User: How does this starting nanobody sit on its target, a PaaI family thioesterase from a Gammaproteobacteria bacterium?

Target: MRDEQRRSLDGLRARAITIPMPQADRDKWAGGFNQLAAMQHFGATLDLADDKLVRVVLPKVEDHHRGGLGTSAVNGAVIAGMFDCALGVAGVMQFPRQRTGTVELSIKLLRPVVGDTLEFYAVAIKSSKAIAFAESELFSGGRLCALATGMVAIASDRDWAAVP

Nanobody: QVQLVESGGGLVQAGGSLRLSCAASGRIHINGVLGWFRQAPGKERESVAAIFVNTNNTHYADSVKGRFTISRDNSKNTVYLQMNSLKPEDTAVYYCAASDDPLYLDPEDFQYWGQGTQVTVSS

Here is the predicted structure of the unmutated complex.
């Protein structure tokens, strides 16, 4: 791990609140999450071994992850989708056994991502009865490439009543 | 609705083997889970094994790892539990169950249940 990544992750961890779930339960939850069709489609893996830090890794960037015409950088839509995943997990971990959704996602793209591996780290920084506030950082090749914040809220049964 | 029907239970000597089957009907969600649970007399129902619909990856309780194998025949919509090296403590009613998502694997997280099949392991 490069010094830049380590220092940034130390800061992220320092702002984090604890995931209120024992490690064995977090590991089972992550195992199930990795079976989801969306995660399989991304080619990504969730790791919840740490009691504060959510880790989502794309271990192999492939051509379909990269940008459009004339660029080899990872597509911004892929980055945004992976941030939604990491922040969403950081949030839902604050509300065990409850359905949640991302209600705010803000991304700062700091530099083009040209590496072969993506590492997304996310934490919850504050949790209320119904909303968690989360932060996330993207590293590739040990370099900070993007930052994100998000709000994750418990989904109301009324909001989901019409979803097929 | 998903309907589940178990079969294959019975009496077997310790060290023996038995294969349970679970015929599933109805639509099973792509992100769903099919599983086997068991309940011994005077005990709470517990997870035994699960198979994830999307990937066919599996999960096992520690007490059965290496002895039991869950598998699925997608063409017949059937789930199996192969039980080897059976012990008296495996004696229980075994239930087939299904869930719409893979995140929690406790009995309270499963929406659909079979009627159960008795497995008795004599010492």

Advisor: All structures and binding effects here are computed, not measured. Numbering is sequential along each chain.

The binder's CDR1 residue N31 rests on target L36 and hydrogen-bonds to the A37 backbone. In CDR2, F52 lies against target G32 and Q35, while N54, T55 and N57 hydrogen-bond to Q35. In CDR3, P102 covers target G32 and L36, and L103 meets helical W29 and F33. Binder Y104 hydrogen-bonds to W29 and the backbone of target loop residue R97, whose side chain forms salt bridges with binder D106, E108 and D109. This design is our first reference.

User: What do the substitutions T55->D and Y104->L do?

Advisor: Predicted affinity is far lower, and the mutant has no reliable placement. Leucine cannot reproduce tyrosine's ring or hydroxyl beside target W29, and aspartate adds charge near Q35. Either could be responsible.

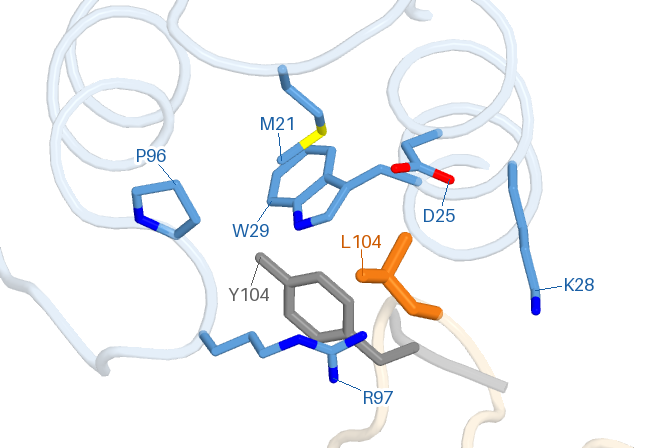
Y104->L near target W29 and R97, with the old side chain gray, the new orange and target residues blue. Dashes in these pictures mark polar contacts in a single prediction; some don't hold up in repeat predictions, and the text doesn't count them.

User: And Y104->D with D109->N?

Advisor: This mutant is much less likely to bind, by the model. Its pose is uncertain, but it gives up both the ring against target W29 and a charge paired with R97.

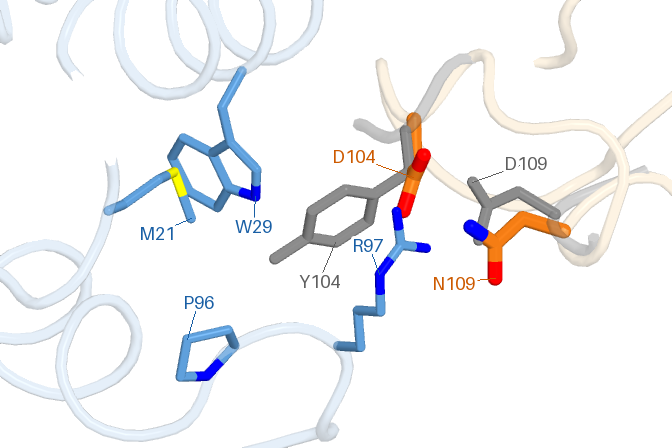
Y104->D and D109->N, laid onto the reference pose, near target W29 and R97.

User: What about N31->D with L103->F?

Advisor: Predicted affinity is higher, so this becomes the reference. D31 keeps asparagine's contacts. F103 still meets target W29 and F33 and also reaches L36, although binder Y104 loses its hydrogen bond to W29. Fuller coverage of this hydrophobic patch may explain the gain, but neither substitution is tested alone.

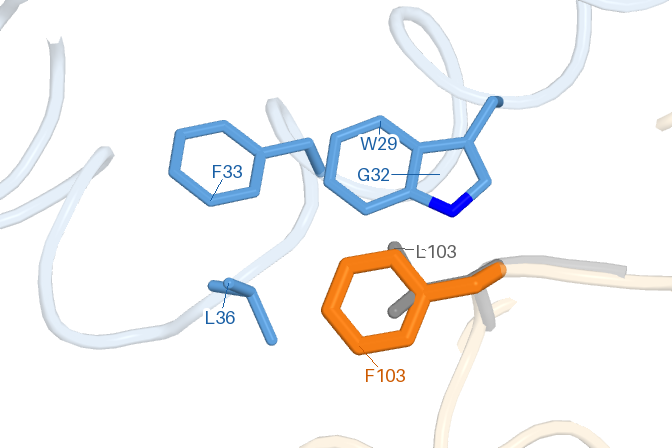
L103->F beside target W29, F33 and L36.

User: How does D31->W with Y104->P fare?

Advisor: The model finds binding far less likely and cannot place the nanobody confidently. Tryptophan may crowd target L36 and A37, while proline removes the aromatic ring and constrains CDR3.

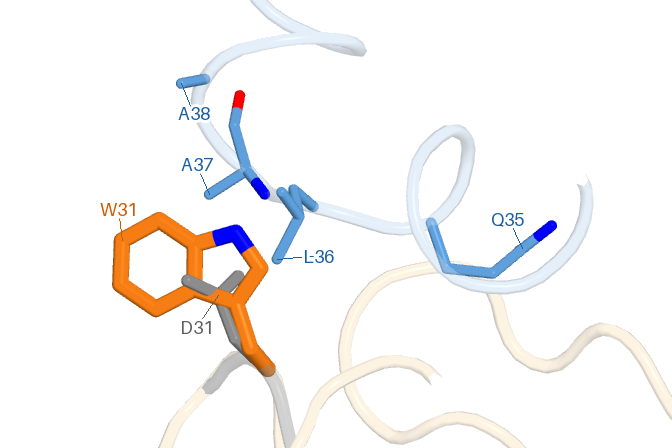
D31->W, laid onto the reference pose, near target L36 and A37.

User: Suppose we make N57->T and F103->L.

Advisor: That lowers predicted affinity. T57 preserves the hydrogen bond to target Q35, but L103 no longer reaches L36. This fits a preference for phenylalanine, though threonine may contribute.

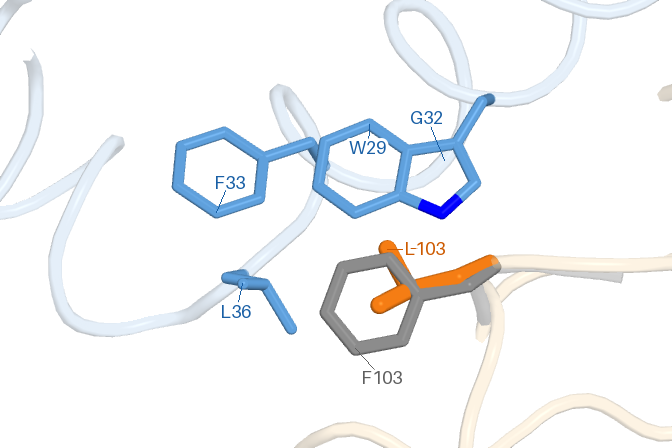
F103->L beside target W29, F33 and L36.

User: What happens with F52->L and E108->D?

Advisor: Binding is less likely, by the model. L52 stays against target Q35 but leaves G32. D108 keeps the charge yet loses the salt bridge to R97, probably because it is shorter.

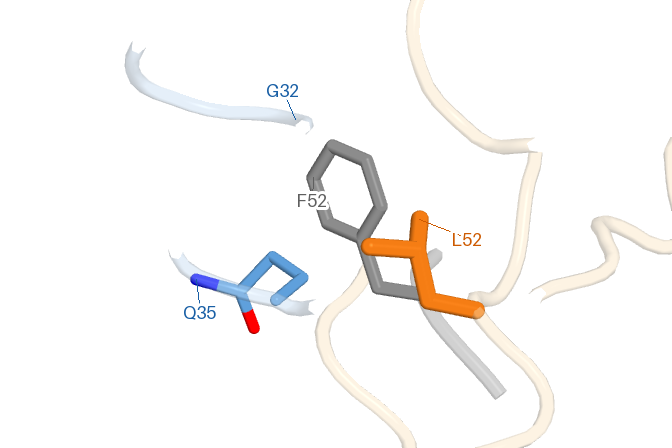
F52->L beside target G32 and Q35.

User: And D31->S with F52->V?

Advisor: Predicted affinity drops sharply, with no dependable pose. Both side chains shrink, which may leave too little surface against target L36, G32 and Q35.

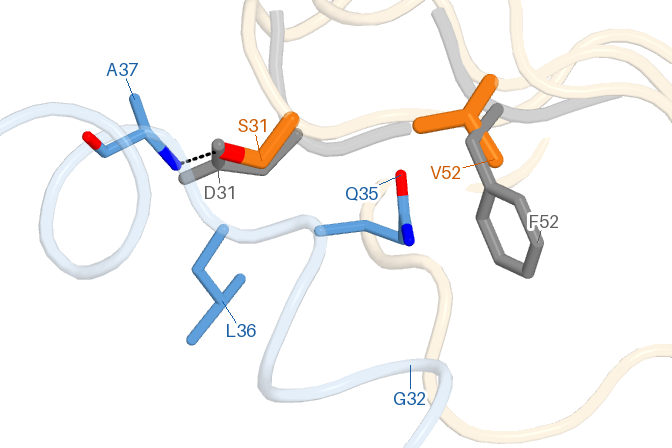
D31->S and F52->V near target G32, Q35, L36 and A37.

User: What about N54->Q with E108->Y?

Advisor: The mutant has lower predicted affinity. Q54 still touches target A37 but loses the hydrogen bond to the Q35 backbone. Y108 lies against R97 and hydrogen-bonds to it, which may be a poor trade for a salt bridge.

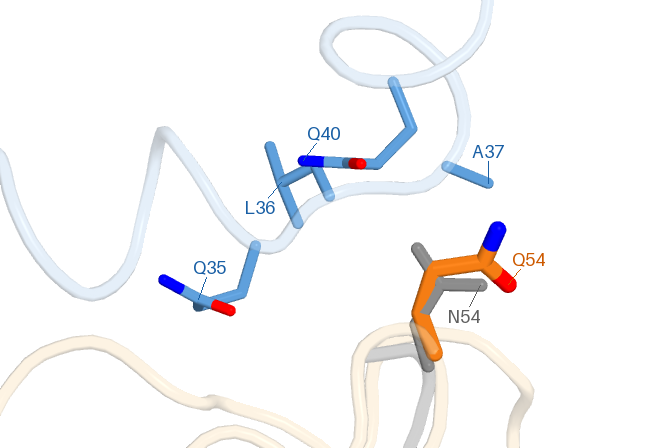
N54->Q near target Q35, A37 and Q40.

User: How about F52->D with Y104->F?

Advisor: By the model, it is much less likely to bind, and its position is unresolved. Aspartate puts a charge where a ring covered target G32, a plausible cost. Position 104 loses only its hydroxyl, whose importance this pair cannot establish.

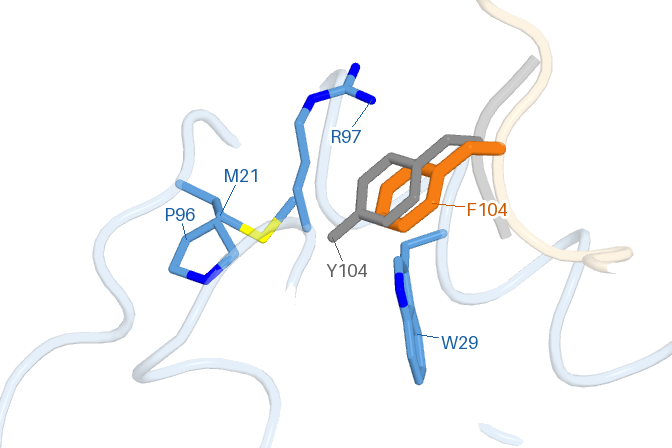
Y104->F, laid onto the reference pose, near target W29 and R97.

User: What do N57->D and F103->S do?

Advisor: Predicted affinity falls. D57 maintains the contacts with target Q35, while little S103 touches only W29, abandoning F33 and L36. Binder Y104 regains its hydrogen bond to W29, apparently without compensating.

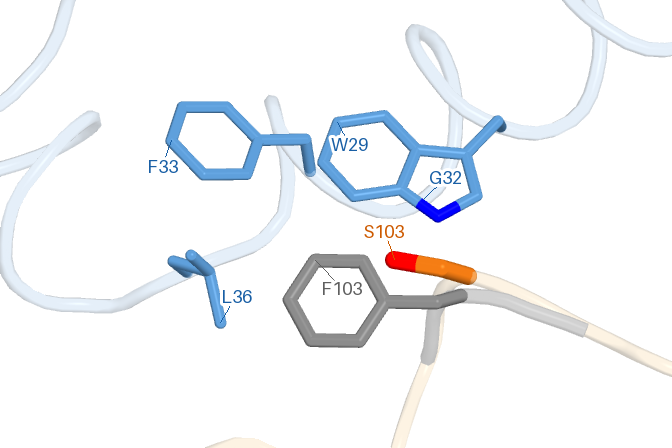
F103->S beside target W29, F33 and L36.

User: And N54->V with F103->I?

Advisor: Predicted affinity is much lower. V54 touches target A37 and Q40 but loses the bond to the Q35 backbone. I103 misses L36, and binder N57 no longer nestles against Q35. Losses in both loops may add up.

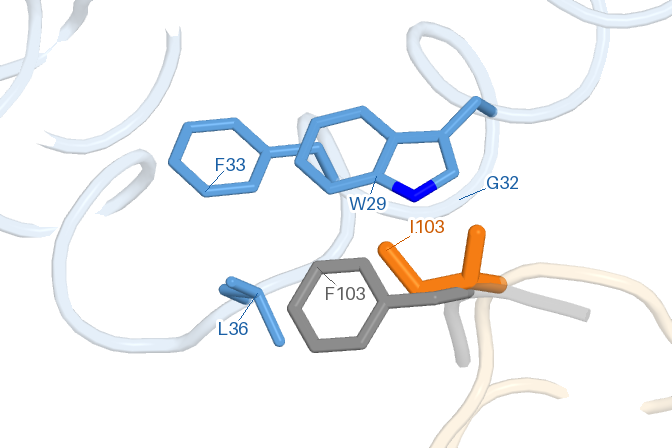
F103->I beside target W29, F33 and L36.

User: What follows from D31->V and D109->R?

Advisor: Binding becomes far less likely in the model, which settles on no trustworthy pose. Arginine would face target R97 with a like charge, so repulsion is plausible. Valine's share beside L36 is unknown.

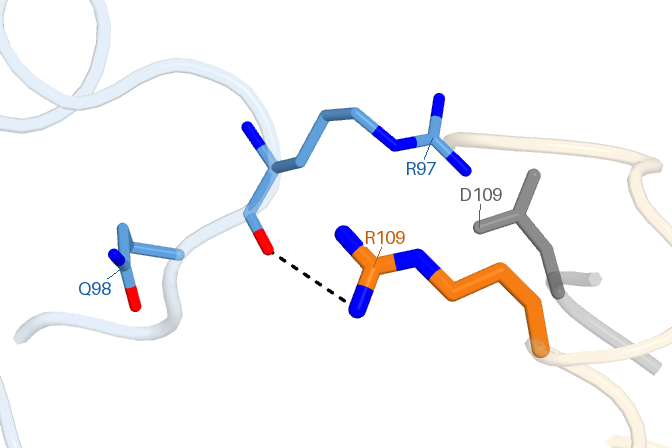
D109->R near target R97 and Q98.

User: How does D31->F with N57->K compare?

Advisor: There is a large fall in predicted affinity, and the placement is unreliable. Phenylalanine may be too bulky beside target L36 and A37, and lysine too long to preserve the hydrogen bond to Q35.

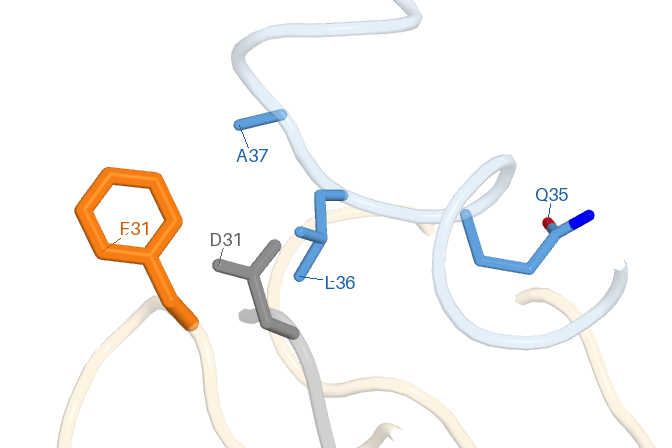
D31->F near target Q35, L36 and A37.

User: What about F52->S with F103->L?

Advisor: The model rates this mutant much less likely to bind and gives no clear binding geometry. The rings covering target G32 and the W29, F33 and L36 patch both disappear. An earlier mutant with L103 kept its pose, which points suspicion toward S52.

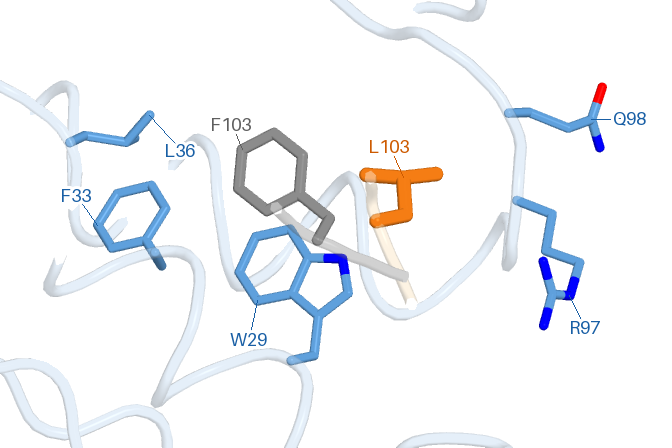
F103->L, laid onto the reference pose, near target W29, F33 and L36.

User: And F52->Y with N54->Y?

Advisor: Predicted affinity is higher, making this the reference. Y52 keeps a ring against target Q35, though it leaves G32. Y54 loses the bond to the Q35 backbone but spans A37 and Q40 and hydrogen-bonds to H41. That longer reach may outweigh the losses, though the substitutions' effects cannot be separated.

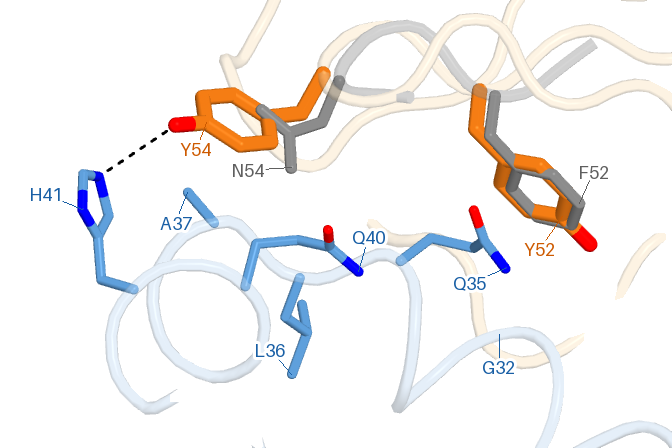
N54->Y and F52->Y near target Q35, A37, Q40 and H41.

User: Which design comes out best overall?

Advisor: That last mutant, carrying N31->D, F52->Y, N54->Y and L103->F. Its predicted affinity is higher than the starting design's, and its modelled interface is moderately confident.

Final sequence: QVQLVESGGGLVQAGGSLRLSCAASGRIHIDGVLGWFRQAPGKERESVAAIYVYTNNTHYADSVKGRFTISRDNSKNTVYLQMNSLKPEDTAVYYCAASDDPFYLDPEDFQYWGQGTQVTVSS

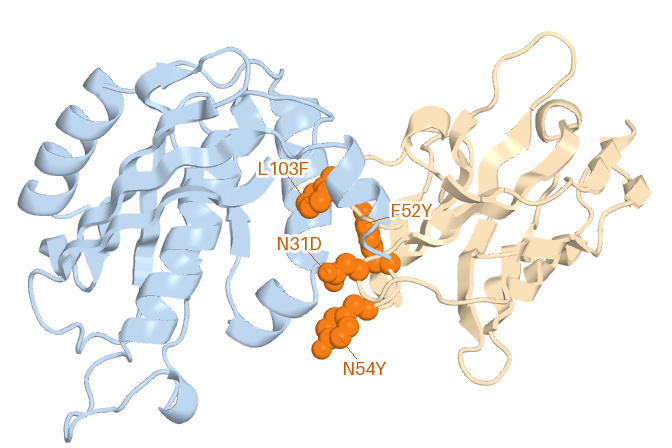
The final complex, with the target pale blue, the binder pale orange and side chains differing from the start as orange spheres.

User: So what does this target want from a binder?

Advisor: Every mutant changes a pair of residues, so individual preferences are inferred. The predictions favor aromatic coverage: phenylalanine at binder 103 across target W29, F33 and L36, tyrosine at 104 against W29 and R97, a ring at 52 against Q35, and tyrosine at 54 reaching H41. They also favor compact polar residues, with D31 bonding to the target's A37 backbone and T55 and N57 to Q35. Acidic binder residues D106, E108 and D109 suit target R97, with glutamate's length apparently useful at 108.

The predictions argue against non-aromatic residues at binder 52, 103 and 104, bulky rings at 31, lysine at 57, and removing or reversing the negative charge facing target R97.